A nanobody against a DUF5615 domain-containing protein from Bacteroidota

Target, a DUF5615 domain-containing protein from Bacteroidota: MRFLVDECTGTSVADWLKNENHDVYSVFEQWRGASDDAILEKCHQENYILISSDKDFGEMVFRNQKVHSGIILLRCSPNNFAKRIEVLSKLLKNYSDKLENNFVVVSNENVRIVEVN
Starting binder, a nanobody, numbered sequentially from its first residue: QVQLQESGGGLVQAGGSLRLSCAASGRTSDLVLIGWFRQAPGKEREFVATIFLELGFTYYTDSVKGRFTISRDNAKNTVYLQMNSLKPDDTAVYYCAATTKLLRQLEIPENYAYWGQGTQVTVSS

Predicted starting complex, target first:
């Protein structure tokens, strides 16, 4: 699958996804300082699913009807890397066919997949 | 399979306040948006406000910005509309509406799948 990992989510998630044989673009490593609008546009144009812990992307979709190829919003403990990877691993294993074009909120014990109409 | 029940309507003097409530029951776990529409006599139903239940994002029609506040309870089953600085032009039946999807157009009544029966708000001068 193709993922873009935003700057605030950091390189540990991006590195883990690369080790799992995904196509990964790391904003921290490759595009520091990119605006949220530029990130969403790149994800749409290049078919990346955005992985972010920043709620601003969700608000942009909610308010501005931004087009995207899928968003995974990580709402789990930011200081627990092992938990973030566990949550992502379960998401990719169990819901991989529901990630494209959907808005996904993932917490420690809960997955919410929201379609856009 | 979702039922919406409004409460809190009534008669109030211009400049006053009311708080409307919308209680959702049934299969509420799939709800994404709960919002408010209103309909004055002889007019079409118009958008007032909506809230994204999961993350708390809000959106308002221009005529109520700064005067009305939409919020939700911790369980995300009840949505409130705090209406301050009420004007006679706010007189309408207020309807709660809900949907199980995010919407490309938040203000379109036909995009909301579930509706309450409405509560009357009357603002006297």
């Amino acid at each position: 699958m193709r993922f873009l990992v935003d700057e605030c989510t950091g390189t540990s998630v991006a590195d883990w996804l690369k080790n799992e044989n995904h196509d990964v673009y790391s904003v921290f490593e490759q595009w520091r300082g990119a605006s949220d609008d530029a990130i969403l546009e790149k994800c749409h144009q290049e078919n990346y699913i955005l992985i972010s812990s920043d709620k601003d992307f969700g608000e942009m979709v909610f308010r501005n009807q931004k087009v995207h190829s899928g968003i995974i919003l990580l709402r789990c403990s930011p200081n627990n890397f092992a938990k973030r990877i566990e949550v992502l691993s379960k998401l990719l294993k169990n819901y991989s066919d529901k990630l494209e074009n959907n808005f996904v909120v993932v917490s420690n014990e809960n997955v919410r997949i929201v379609e856009v109409n | 399979q979702v039922q919406l029940q409004e409460s809190g309507g009534g008669l109030v003097q211009a400049g006053g306040s009311l708080r409307l409530s919308c209680a959702a029951s049934g299969r509420t776990s799939d709800l994404v948006l709960i919002g408010w529409f209103r309909q004055a006599p002889g007019k079409e139903r118009e958008f007032v406000a909506t809230i994204f239940l999961e993350l708390g994002f809000t959106y308002y029609t221009d005529s109520v910005k700064g005067r009305f506040t939409i919020s939700r309870d911790n369980a995300k089953n009840t949505v409130y509309l705090q209406m301050n600085s009420l004007k006679p032009d706010d007189t309408a039946v207020y309807y709660c509406a809900a949907t199980t999807k995010l919407l490309r157009q938040l203000e379109i009544p036909e995009n909301y799948a579930y509706w309450g029966q409405g509560t009357q708000v009357t603002v006297s001068s």

The structures and binding outcomes described here are all computed, not measured, and experiments could show something different.

1. The outcome for the S29G/F57Y/L102F variant, set against the starting sequence as the first working design, is simple: it is predicted to bind the target worse. In the first binding loop (CDR1), binder G29 keeps the backbone hydrogen bond that S29 makes to the target's R112. In CDR2, Y57 still covers the target's K55, G58, E59 and F62, as F57 does, and its side chain adds a hydrogen bond to the backbone of K55. In CDR3, F102 keeps L102's packing on the target's F103 and V114 and its backbone pairing with E115 and N117, but exchanges contact with V116 for contact with V61 and F62. Nearby, binder K101 no longer packs on the target's E115. These mixed changes do not clearly explain the result, and the working design stays as it was.

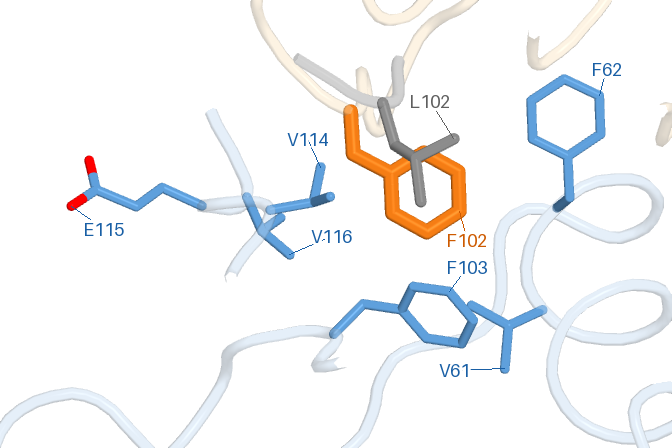
The L102F replacement, with the old side chain in gray, the new one in orange and the target's V61, F62, F103, V114, E115 and V116 in blue. Each close-up shows one of several predicted models, with close polar atoms joined by dashes; the text follows the consensus of the predictions, so the two can differ.

2. With K101R, the binder is expected to hold the target about as firmly as before. Position 101 lies in CDR3, where the lysine packs on the target's E115 and N117 and forms a salt bridge with E115. The arginine does all of this too. Both side chains are long and positively charged, which probably accounts for the even result. The replacement is not carried forward.

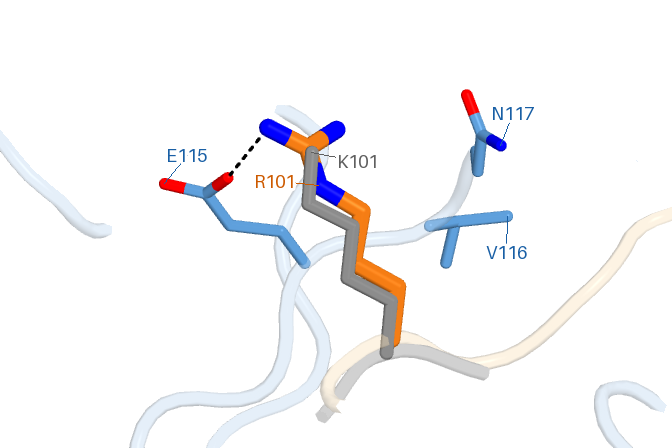
The K101R replacement beside the target's E115, V116 and N117.

3. For the L31E/F57H/L103W variant, the predicted strength of binding shrinks greatly. In the working design, binder L31 makes a backbone hydrogen bond to the target's R112, F57 lies over K55, G58, E59 and F62, and L103 only grazes Q65 and N117. The modelling finds no reliable placement for the variant, so its new contacts cannot be described. Histidine is smaller and more polar than phenylalanine, and may cover the target's F62 less well, but the three replacements were not separated. None is kept.

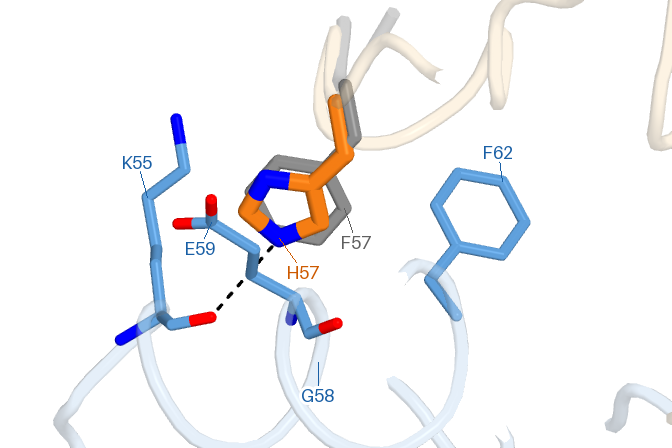
The F57H replacement near the target's K55, G58, E59 and F62.

4. Variant F52L/E54I/L106F behaves, in the prediction, as a badly compromised binder. Before the change, two CDR2 residues are involved: F52 packs on the target's F62 and F103, and E54 on V105. In CDR3, L106 rests against F62. The variant yields no dependable pose. All three new side chains are nonpolar, and nothing in the contacts shows which of them does the harm, or why. The working design is unchanged.

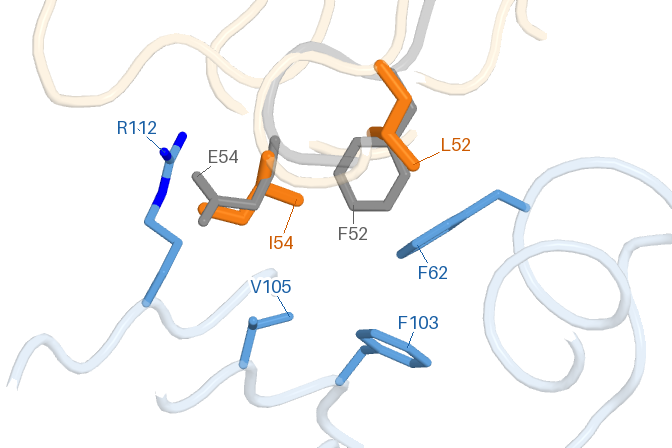
The F52L and E54I replacements near the target's F62, F103, V105 and R112.

5. Relative to the working design, F52S/F57Y/Q105K is predicted to bind far worse. The binder's F52 and F57 both pack on the target's F62, with F52 also reaching F103, while Q105 has only slight contact with Q65. Again the model cannot settle on a pose. Serine is small and polar, so it likely gives up most of the nonpolar surface that F52 offers, though the other two replacements may contribute. All three are dropped.

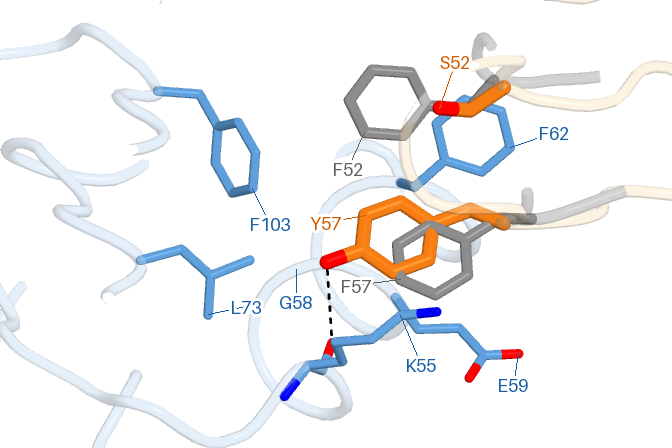
The F52S and F57Y replacements near the target's K55, G58, E59, F62, L73 and F103.

6. The S29T/L31I/L106S variant can be summed up briefly: it is predicted to bind the target far worse. Binder residues 29 and 31 both keep their backbone hydrogen bonds to the target's R112. The clearer change is in CDR3, where L106 packs on F62 but S106 has only a slight brush with Q65. L102 also loses its packing on F103, and R104 its backbone pairing with N117, while L103 gains contact with N117. The small, polar serine probably cannot replace leucine against F62, but the round does not isolate it. The working design stands.

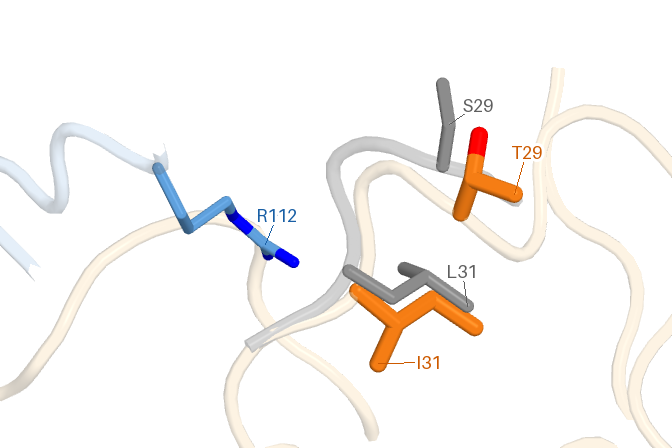
The S29T and L31I replacements near the target's R112.

7. With L31Y/F57K/L102V, the binder is predicted to hold the target much less firmly. The replaced residues supply a backbone hydrogen bond to the target's R112 (L31), the cover over K55, G58, E59 and F62 (F57), and packing on F103, V114 and V116 together with backbone pairing to E115 and N117 (L102). No trustworthy pose emerges for the variant. Lysine brings a charge where an aromatic ring had been, a plausible cause of trouble, but the blame cannot be divided among the three. Nothing is carried forward.

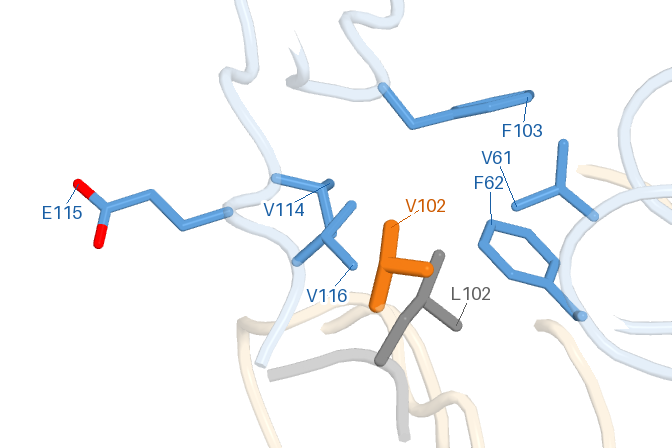
The L102V replacement near the target's V61, F62, F103, V114, E115 and V116.

8. For the F57D variant, the predicted strength of binding shrinks greatly, and here one replacement stands alone. The phenylalanine packs on the target's K55, G58, E59 and F62; with aspartate, the model gives no reliable pose. A short, negatively charged side chain probably cannot stand in for a broad nonpolar ring against F62. F57 remains in the working design.

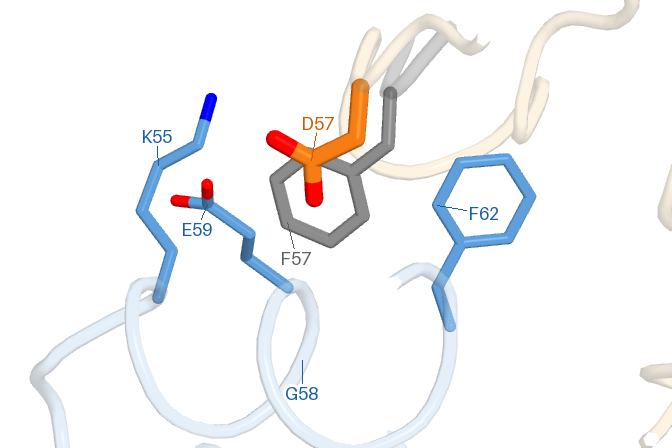
The F57D replacement near the target's K55, G58, E59 and F62.

9. Variant I34V/F52L/L102H behaves, in the prediction, as a compromised binder. Residue 34 has no steady contact with the target before or after. L52 keeps F52's packing on the target's F62 but loses F103. H102 packs on I113 and V114, where L102 had packed on F103, V114 and V116, and it keeps backbone pairing with E115 but not N117. The whole binder also shifts, and V32 leaves V114. The more polar histidine may suit this nonpolar patch less well, though its share is not isolated. The working design is retained.

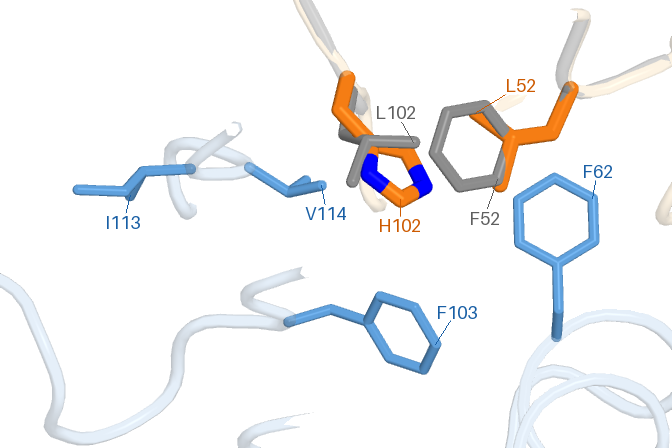
The F52L and L102H replacements, with the old binder laid onto the new pose, near the target's F62, F103, I113 and V114.

10. Relative to the working design, F57W is predicted to bind the target better. The tryptophan keeps the packing on the target's G58, E59 and F62, gives up K55, and extends to L73 and F103. Elsewhere, binder Y59 and L106 gain hydrogen bonds to Q65, while T50 loses F62 and L55 loses L73 and F103. The larger aromatic surface is a likely reason for the predicted gain. W57 joins the working design.

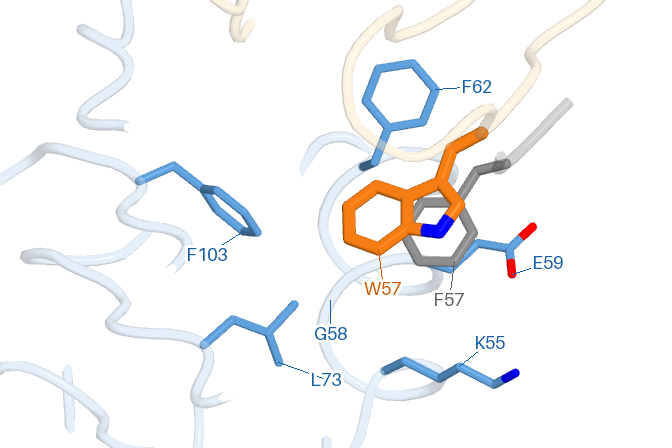
The F57W replacement near the target's K55, G58, E59, F62, L73 and F103.

11. The result for the I34V/F52M/E54I variant is plain: it is predicted to bind the target better. V34, like I34, has no steady contact. M52 packs on the target's F62 and F103 just as F52 does. E54 had packed on R112 and formed a salt bridge with it; I54 keeps the packing and loses the salt bridge. The listed contacts therefore do not explain the improvement, and no one replacement can claim it. All three are carried forward.

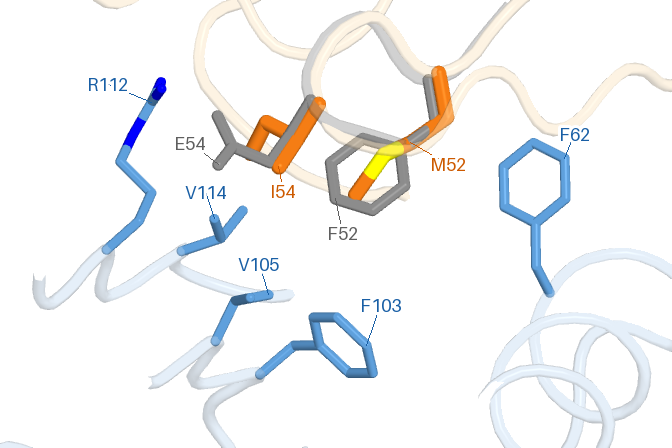
The F52M and E54I replacements near the target's F62, F103, V105, R112 and V114.

12. With L33V/L55T/L102E, the binder is expected to hold the target much less firmly. In the working design, binder L33 packs on the target's F62, L55 on K55 and F103, and L102 on F62, F103, V114 and V116, with backbone pairing to E115 and N117. The variant has no confidently modelled pose. Placing a negative charge at 102, among nonpolar target side chains, is a likely fault, but the other two replacements may share in it. All three are set aside.

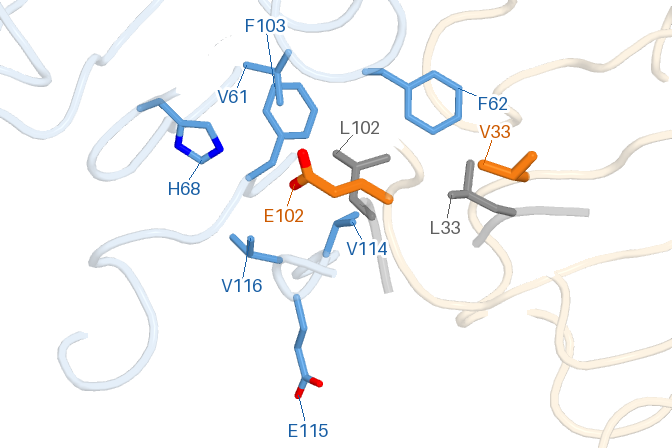
The L33V and L102E replacements near the target's V61, F62, H68, F103, V114, E115 and V116.

13. For the G56D/L106R/Y112W variant, the predicted strength of binding grows. Residues 56 and 112 have no steady contact with the target in either version. L106 packs on the target's F62 and Q65; R106 keeps Q65 and the backbone hydrogen bond to it, gives up the packing on F62, and uses its side chain to hydrogen-bond to the backbone of F62 and R63. Binder E107 gains a hydrogen bond to Q65, and Y59 loses one. The arginine's new polar contacts may help, though the round does not isolate them. All three replacements enter the working design.

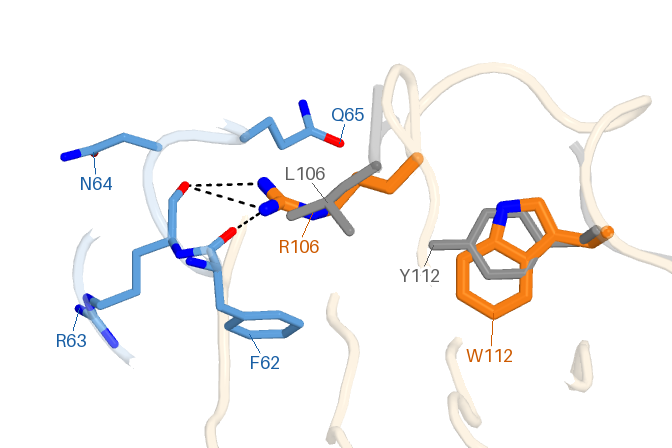
The L106R and Y112W replacements near the target's F62, R63, N64 and Q65.

14. Variant W57F/L102H/R106F behaves, in the prediction, as a badly compromised binder. F57 keeps the target's K55, G58 and E59 but loses F62, L73 and F103. H102 retains F62 and the backbone pairing with E115 and N117, yet gives up F103, V114 and V116. F106 loses the arginine's hydrogen bonds and has only faint contact with R63. The combined loss of nonpolar and polar contacts fits the large predicted drop, without showing which replacement matters most. None is kept.

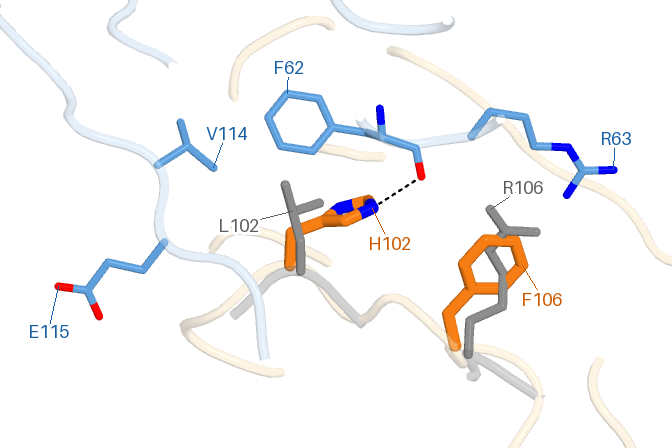
The L102H and R106F replacements, with the old binder laid onto the new pose, near the target's F62, R63, V114 and E115.

15. Relative to the working design, R106E is predicted to bind far worse. This is a single replacement at the CDR3 position whose arginine hydrogen-bonds to the backbone of the target's F62 and R63 and packs on Q65. No reliable pose is found with glutamate. Being shorter and oppositely charged, it probably cannot reproduce the arginine's contacts. R106 stays.

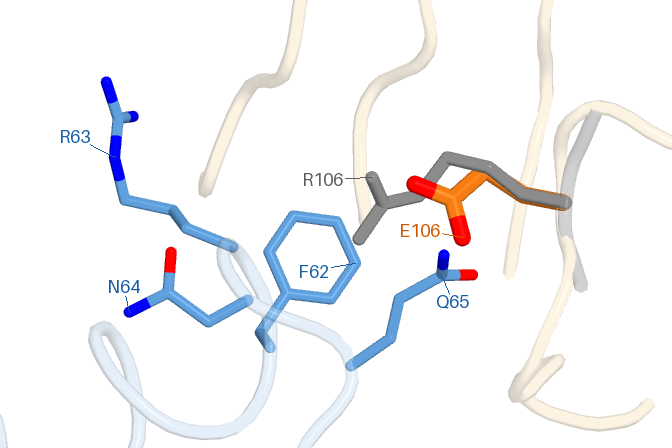
The R106E replacement, laid onto the earlier design's pose, near the target's F62, R63, N64 and Q65.

The best design overall is the one reached in round 13, which carries I34V, F52M, E54I, G56D, F57W, L106R and Y112W. It is predicted to bind far better than the starting sequence.

Final binder: QVQLQESGGGLVQAGGSLRLSCAASGRTSDLVLVGWFRQAPGKEREFVATIMLILDWTYYTDSVKGRFTISRDNAKNTVYLQMNSLKPDDTAVYYCAATTKLLRQREIPENWAYWGQGTQVTVSS

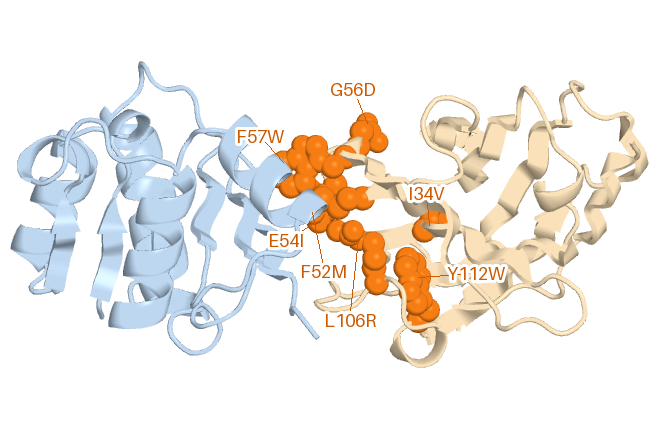
The whole final complex, with the target in pale blue, the binder in pale orange and the side chains that differ from the start as orange spheres.

What this target wants from a binder, as far as the predictions favor anything, is a broad nonpolar contact framed by a few well-placed polar ones. Binder position 57 carries the clearest lesson. The predictions favor a large aromatic side chain there, over the target's F62, L73 and F103: tryptophan is predicted to improve on phenylalanine when tested alone, and aspartate alone is predicted to be very damaging. Tyrosine, histidine and lysine appear only in losing combinations.

Position 52 favors a sizeable nonpolar side chain against F62 and F103. Methionine sits in a winning combination, while leucine and serine occur only in losing ones. Position 102 favors leucine, which packs among F62, F103, V114 and V116; phenylalanine, valine, histidine and glutamate all arrive in variants predicted to do worse, though never alone. Position 54 is less certain, since isoleucine belongs to one losing set and one winning set.

At the polar edge, position 101 favors a long positive side chain facing the target's E115, and lysine and arginine are predicted to serve about equally. Position 106 favors arginine, which reaches the backbone of F62 and R63. Glutamate there is predicted to be harmful on its own, and serine and phenylalanine appear only in losing sets. Arginine's advantage over leucine is likely but not isolated. The main thing to avoid is a negatively charged side chain at 57 or 106, where the binder must cover F62 or reach the backbone beside it; small polar ones such as serine at 52 or 106 also look unpromising, though they were never tested alone.